# Fitting a nanobody to the helices of a YdhG-like protein

A histidine sits partway along a helix of the YdhG-like domain-containing protein from Dyadobacter, offering a binder both a flat ring to rest against and nitrogens for hydrogen bonds. The surface around it is the target site for the nanobody followed here. All structures and binding outcomes below come from computed models of the complex and their evaluation, not from measurement.

Target sequence: MRDIDRYFMEKPEPARSCLVALRHLILSFDPQIREDWQYKMPFYKLGPKRLCYLWTEKKAGTPYLGIVDGYLLDHPLLLAEKRSRMKILLINPAEDLPLETIHEILEKARANLRIQ

Starting nanobody: DVQLVESGGGLVQPGGSLRLSCAASGRTASTLPIGWFRQAPGKEREFVVAINVFGNTLDAVSLEGRFTISRDNAKNTVYLQINSLRPEDTAVYYCASGPYLMSGGGVRPEDVDYWGQGTLVTVSS

Structure prediction before any mutation:
Amino acid sequence: MRDIDRYFMEKPEPARSCLVALRHLILSFDPQIREDWQYKMPFYKLGPKRLCYLWTEKKAGTPYLGIVDGYLLDHPLLLAEKRSRMKILLINPAEDLPLETIHEILEKARANLRIQ
Amino acid sequence: DVQLVESGGGLVQPGGSLRLSCAASGRTASTLPIGWFRQAPGKEREFVVAINVFGNTLDAVSLEGRFTISRDNAKNTVYLQINSLRPEDTAVYYCASGPYLMSGGGVRPEDVDYWGQGTLVTVSS
């Protein structure tokens, strides 16, 4: 079993189902996306460039979608907090995924990678 | 577990049209891409088209725009409109789903996690 598969399987509910759902959305977003295991985290890449990653907040274990070059992207729901480069979208694991918000953020993040 | 149930197959004349449906059930079905493969007599299963929950599509190049896929997320149902039907479109059409259905350069049957039972489309010669 690959380490990335173990990462998703070992998460407690409701975070596990949420992270698996986010994984599905990202993988299907663009046929060029490749999933990779970096820094013991799931990363999603377009060619050599990292688009996003999946993680959980330290305090509450809240799942989130991390945007690697978040500093290039403004969205009301993307949080920088104390990060200088990355921004995150916190996901409530007890609710349906915000599909339109996720799609908009992924589209903007992909567009920013294509400029670089 | 995801379950896929196809419907809408049948006998049609060349130049006709047909609409196939695939109803998906199971908790993870609402986040997975769903698509279609087909298998003509004596041939291997081949990718036709797929759609994700965002509405993005991936088509086999050889279809020449005759196949249009759509998705109703509220019903978890995917529709395949097949226009200008030709005898070479005769095949069993399989609904397919899985996390890797729309990733990578070529969609292979080995990378599909869930299959429907198939619905037969026959175009008279």

Residues are numbered sequentially along each chain, not by an antibody scheme. At the start, the binder's Thr28, Thr31 and Leu32 in CDR1 and Pro99 in CDR3 surround that histidine, His24. In CDR2, Phe54 lies against the target's Leu25, Phe29 and His103. Each trial makes substitutions in the working design, the best nanobody so far.

## CDR1 and the His24 helix

The first trial, T28Y, replaces a threonine that rests on the target's His24. Predicted affinity decreases. The tyrosine lies against the target's Ser17 and Ala21 instead, which may not make up for leaving the histidine in this setting.

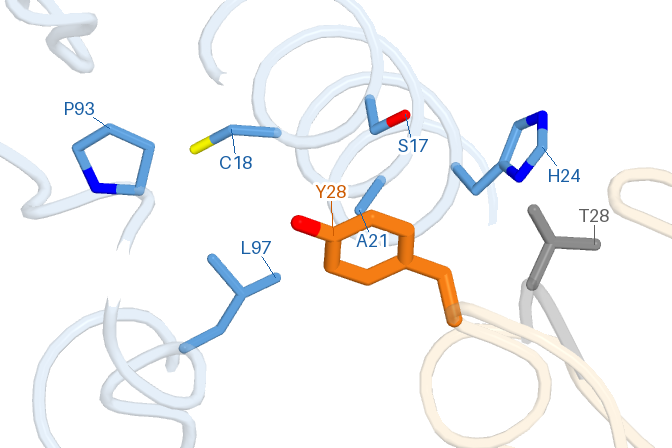
T28Y, with the old side chain gray, the new one orange and target residues, including Ser17, Ala21 and His24, blue. Here and below, any dashes link polar atoms that lie close in one sampled model; the text follows the consensus of the predictions, so the two can differ.

Next come T31H and L32N together. The binder's Thr31 hydrogen-bonds to the target's His24 and touches Ala21 and Leu25, while its neighbour Leu32 leans on the same histidine. The predicted effect is strongly negative, and the nanobody has no reliable placement. A ring may be too bulky at position 31, or an amide too polar at 32.

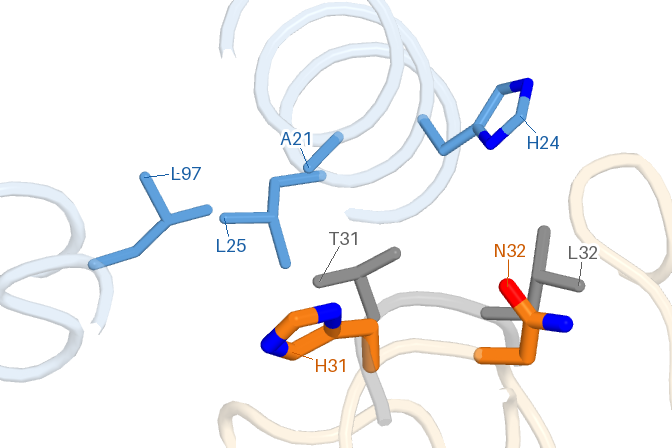
T31H and L32N beside the target's Ala21, His24, Leu25 and Leu97.

S30I changes a serine that has no consistent contact with the target. The variant ranks far worse. No trustworthy binding geometry emerges, and the contacts do not explain why.

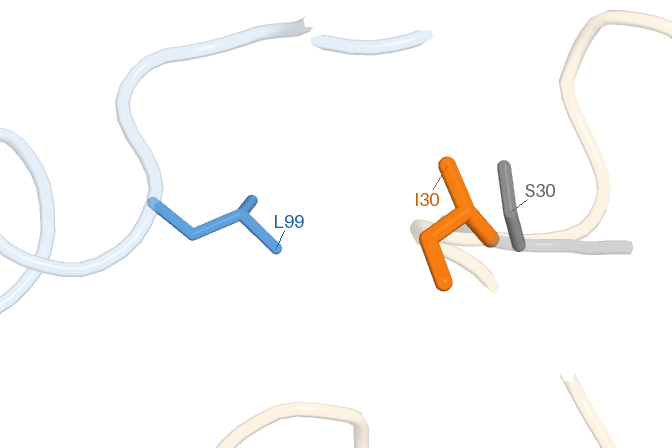
S30I with the target's Leu99.

## CDR2 and CDR3 at the margins

N56R lengthens a CDR2 asparagine that only grazes the target's Phe29 and His103. Predicted binding is reduced. The arginine brushes the target's Pro31, while the binder's Gly104 loses its backbone hydrogen bond to that proline and its Pro33 leaves the target's Ser28. Those losses may outweigh a new contact between binder Thr28 and target Val20.

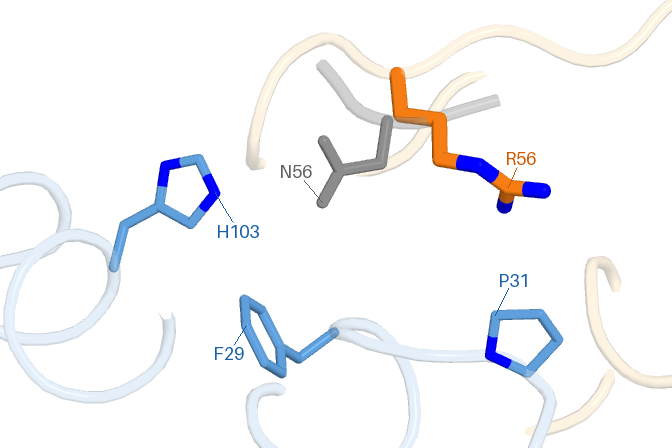
N56R near the target's Phe29, Pro31 and His103.

D111S, still on the starting sequence, removes a negative charge from a CDR3 position with no regular partner on the target. Predicted affinity increases, and the substitution enters the working design. The serine has no regular partner either, but the binder's Asn52 now rests on target Ser28, and its Tyr100 gains a hydrogen bond to target Arg23. The benefit is probably indirect, perhaps through how CDR3 sits.

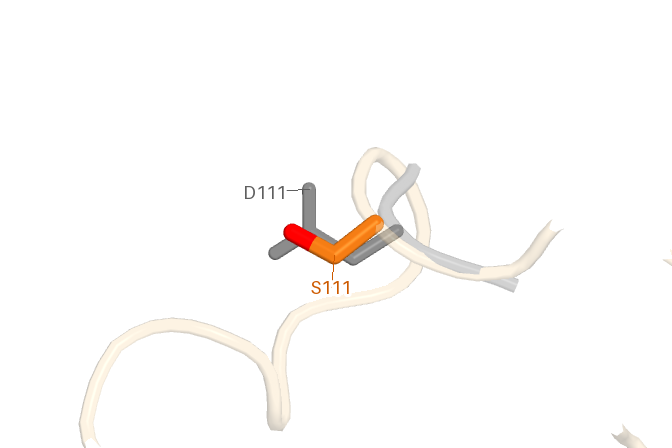
D111S, with no target residue near enough to show.

## The centre of the site

T31Q puts a longer polar side chain in place of the threonine that meets the target's Ala21, His24 and Leu25. Predicted binding is sharply reduced, and the complex cannot be modelled with confidence. Glutamine can also form hydrogen bonds, so threonine's compact shape may be what matters against the helix.

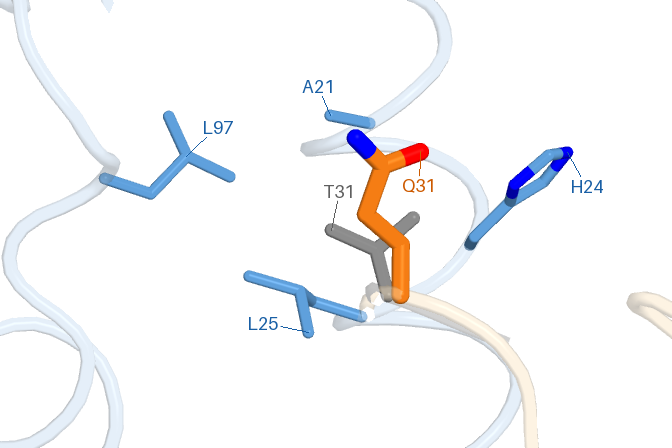
T31Q among the target's Ala21, His24, Leu25 and Leu97.

L32Y and N52H introduce two rings. The leucine touches the target's His24, and the asparagine sits against the target's Ser28, hydrogen-bonding to its backbone. This pair ranks far worse and leaves the binding mode uncertain. Crowding is plausible, though either substitution could be responsible.

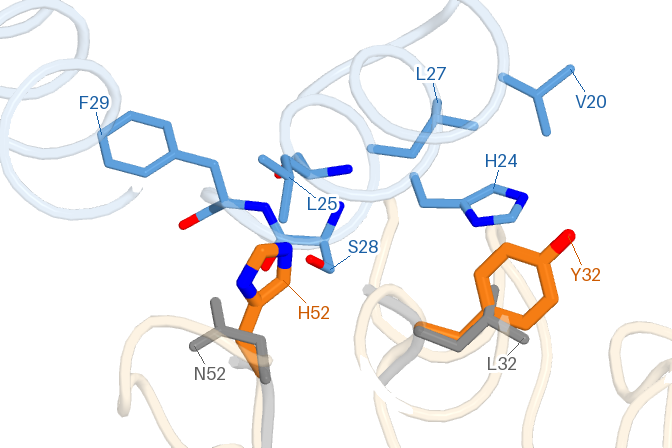
L32Y and N52H laid onto the earlier design's pose, with target residues including His24 and Ser28.

The next trial combines T31I, L58T, Y100E and S103A. The binder's Thr31 bonds to target His24, while its Tyr100 lies on target Leu27 and hydrogen-bonds to Arg2, Arg23 and Glu35. Binder Leu58 and Ser103 skim the area around target Pro31. The predicted effect is strongly negative, with no dependable pose. Losing the hydroxyls at positions 31 and 100 could contribute, but the four effects cannot be separated.

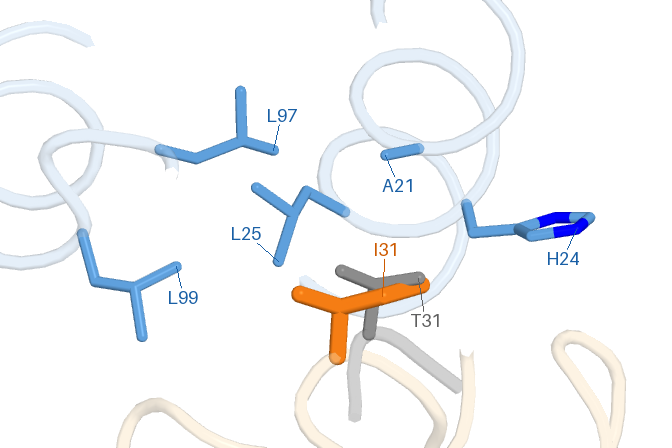
T31I with the target's Ala21, His24, Leu25, Leu97 and Leu99.

## The CDR1 and CDR3 flanks

R27Y and Y100R replace an arginine that grazes the target's Ser17 and the tyrosine bonded to the target's Arg2, Arg23 and Glu35. Predicted affinity decreases steeply. The new Tyr27 settles against Ser17, but Arg100 finds no lasting partner, suggesting that a polar network is lost with little in return.

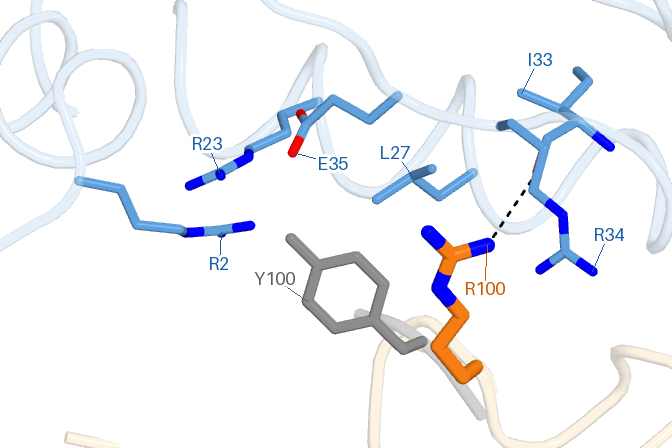
Y100R and target residues including Arg2, Arg23, Leu27 and Glu35.

T28Y returns, this time with G105R. The threonine touches the target's His24, and the glycine just reaches the target's Arg34. Predicted binding is improved, and both substitutions are kept. Tyr28 now spans the target's Ser17, Val20 and His24, while Arg105 makes no stable contact. The binder's Arg27 gains a salt bridge to target Glu13 and a hydrogen bond to Ser17, although it also nears the like-charged Arg16. A better seated CDR1 may explain the gain, but T28Y alone ranked worse earlier, so it cannot take sole credit.

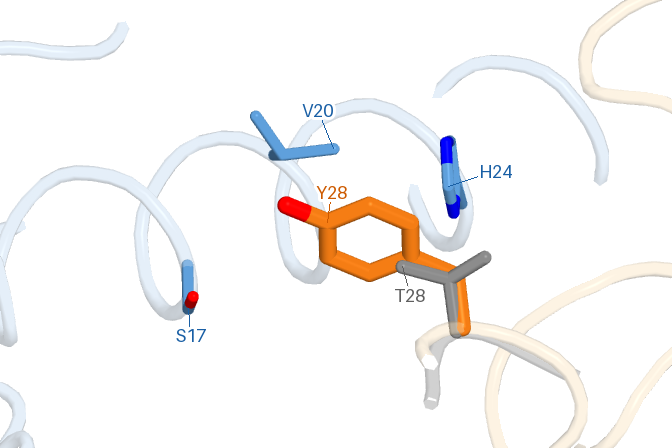
T28Y alongside the target's Ser17, Val20 and His24.

I34T makes a residue with no steady target contact smaller and more polar. The predicted effect is negative. The threonine also stays off the target, yet the nanobody shifts. Its Arg27 leaves the target's Glu13 and Ser17 for the backbone of Pro93 and Glu95 and a salt bridge with Asp96. Position 34 may influence the pose by supporting CDR1 from within.

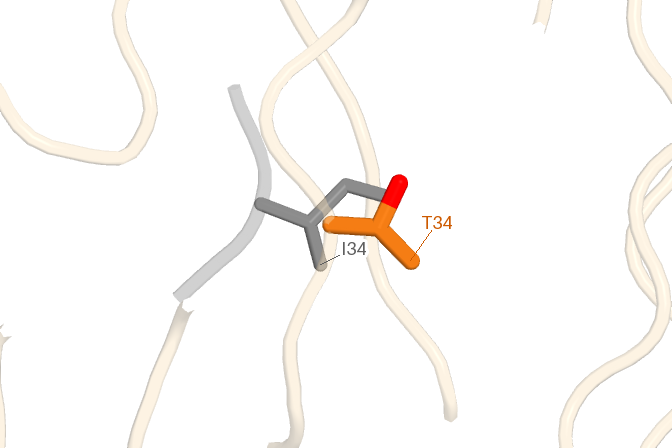
I34T, with no target residue within drawing range.

Y100R is now tried alone, replacing a ring that at this stage touches the target's Leu27 and bonds to Glu35. It ranks worse than the working design. Arg100 holds no target residue, and the pose moves: binder Tyr28 gains the target's Cys18, Ala21 and Leu97, while binder Arg27 loses Glu13 and Ser17. The new packing apparently falls short of replacing what is lost.

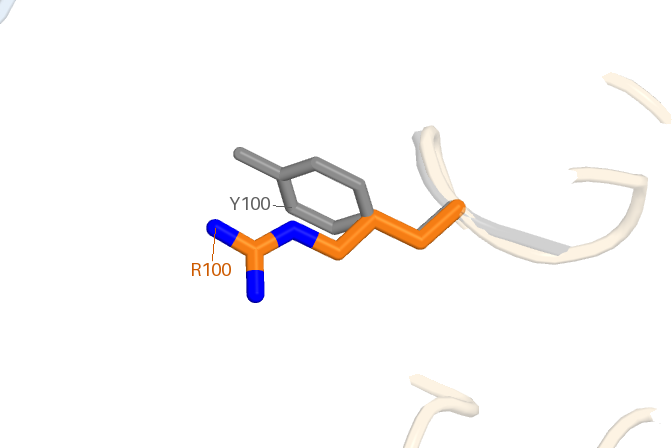
Y100R, with the old binder laid onto the new pose and no target residue close enough to draw.

## Across the three loops

Y28T, T31I, N52Y and S103R arrive together. On the target, the old tyrosine covers Ser17, Val20 and His24, the threonine bonds to His24, the asparagine bonds to the Ser28 backbone, and the serine brushes Pro31. Predicted binding is greatly reduced, and no convincing arrangement is found. The cause is not isolated, but the result matches the other trials that alter binder positions 31 or 52.

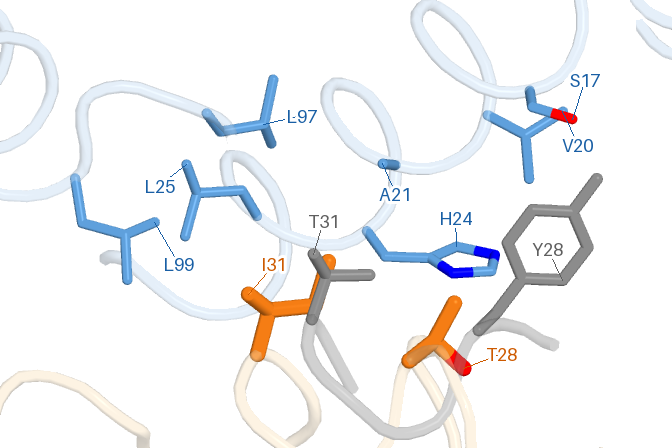
T31I and Y28T with target residues including Ser17, Val20, His24 and Leu25.

Another trial joins S30I, I34T, N56R and Y100R. The binder's Ser30 and Ile34 have no steady partners, its Asn56 grazes target Phe29 and His103, and its Tyr100 meets target Leu27 and Glu35. Predicted affinity increases, and all four join the working design.

The nanobody shifts, placing Ile30 on the target's Leu99 and Arg56 on its Pro31, while Thr34 and Arg100 stay unengaged. Binder Arg27 trades target Glu13 and Ser17 for the backbone of Pro93 and Glu95, moving away from Arg16, and binder Tyr28 reaches target Cys18. Each substitution ranked worse or far worse alone, although S30I and N56R were tried on the starting sequence. A likely reading is that I34T and Y100R favor a new pose in which the other two find useful contacts.

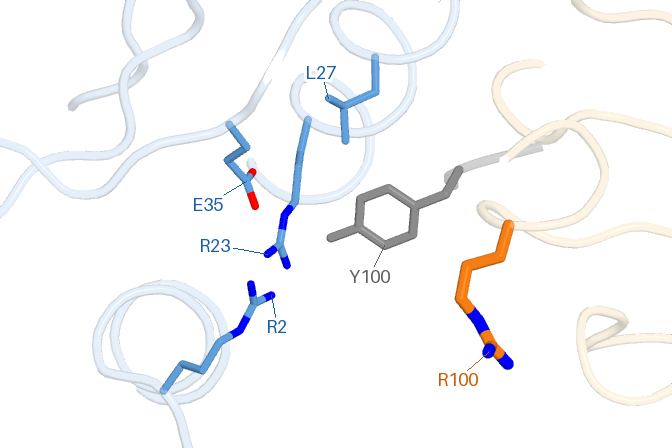
Y100R with the target's Arg2, Arg23, Leu27 and Glu35.

## The Pro93 loop and the Leu25 patch

R27K and Y28F alter the arginine bonded to the target's Pro93 and Glu95 backbone and the tyrosine lying on Ser17, Cys18, Ala21 and Leu97. The predicted effect is negative. Phenylalanine keeps those partners and binder Val53 gains target Leu99, but lysine bonds only to Pro93. Arginine's broad guanidinium group may bridge backbone carbonyls better, though the missing tyrosine hydroxyl could also matter.

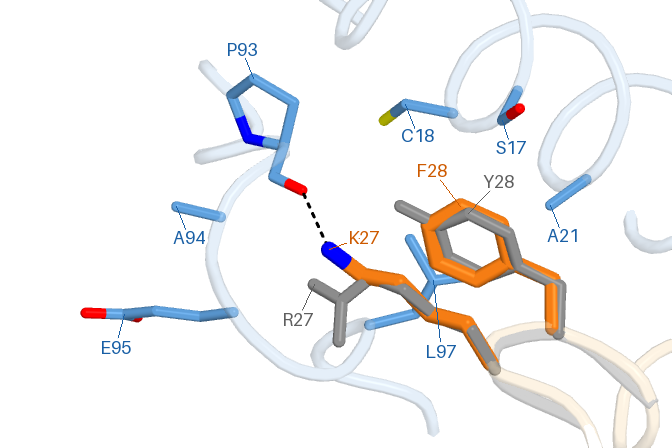
R27K and Y28F near target residues including Cys18, Pro93, Glu95 and Leu97.

I30N, V53M, F54Y and R56S span CDR1 and CDR2. On the target, the isoleucine touches Leu99, the valine skims Leu25 and Leu99, the phenylalanine covers Leu25, Ser28, Phe29 and His103, and the arginine rests on Pro31. The variant ranks far worse.

Met53 packs broadly and Tyr54 adds a hydrogen bond to the target's Leu25 backbone, but Asn30 makes only glancing contacts and Ser56 has no steady ones. The binder also loses Arg27's bond to target Glu95, Leu32's contact with His24 and Asn52's packing on Ser28. Gains here and elsewhere seem unable to offset those losses.

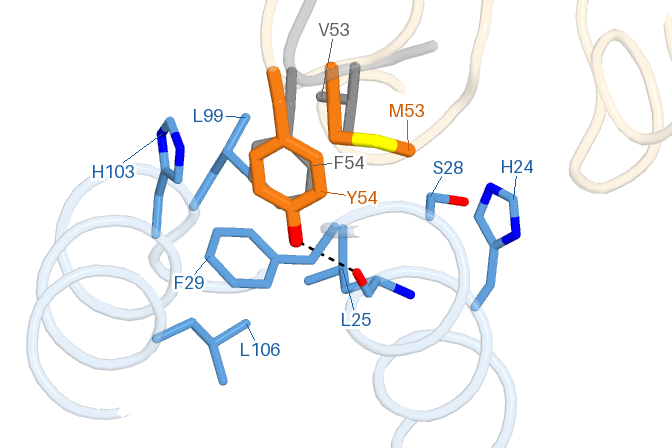
V53M and F54Y with target residues including Leu25, Ser28, Phe29 and His103.

## What this target wants

The best design overall carries T28Y, S30I, I34T, N56R, Y100R, G105R and D111S. It ranks far better than the start, and its interface is predicted with confidence.

Final nanobody: DVQLVESGGGLVQPGGSLRLSCAASGRYAITLPTGWFRQAPGKEREFVVAINVFGRTLDAVSLEGRFTISRDNAKNTVYLQINSLRPEDTAVYYCASGPRLMSGRGVRPESVDYWGQGTLVTVSS

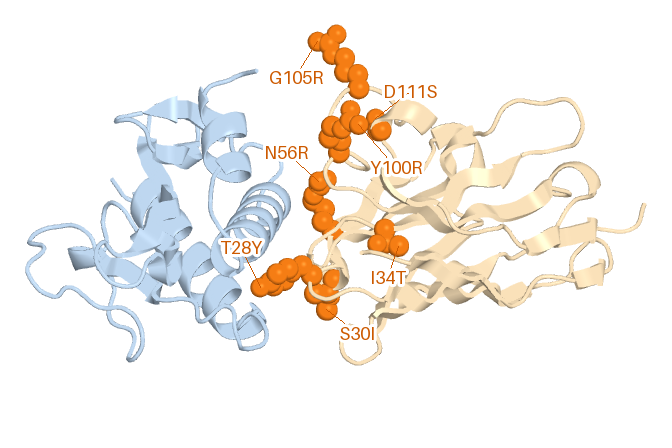
The whole final complex, with the target pale blue, the binder pale orange and side chains that differ from the start as orange spheres.

At the centre, the predictions favor keeping the binder's original side chains: a compact Thr31 against target Leu25, nonpolar Leu32 and Pro99 against His24, and a small amide, Asn52, at the Ser28 backbone. The binder's aromatic Phe54 covers the target's Leu25, Phe29 and His103.

Around that centre, they favor an arginine at binder position 27 for the target's Pro93 and Glu95 backbone, and a tyrosine at 28 over Cys18, Ala21 and Leu97. A hydrophobic Ile30 on target Leu99 and a long Arg56 on target Pro31 are favored only as part of the combination that shifts the pose.

The predictions argue against larger residues at binder position 31, combinations that replace Leu32 or Asn52, and removing Tyr100 without compensating contacts elsewhere. Toward the edges of the interface, a substitution that ranks worse alone can still belong in a better design.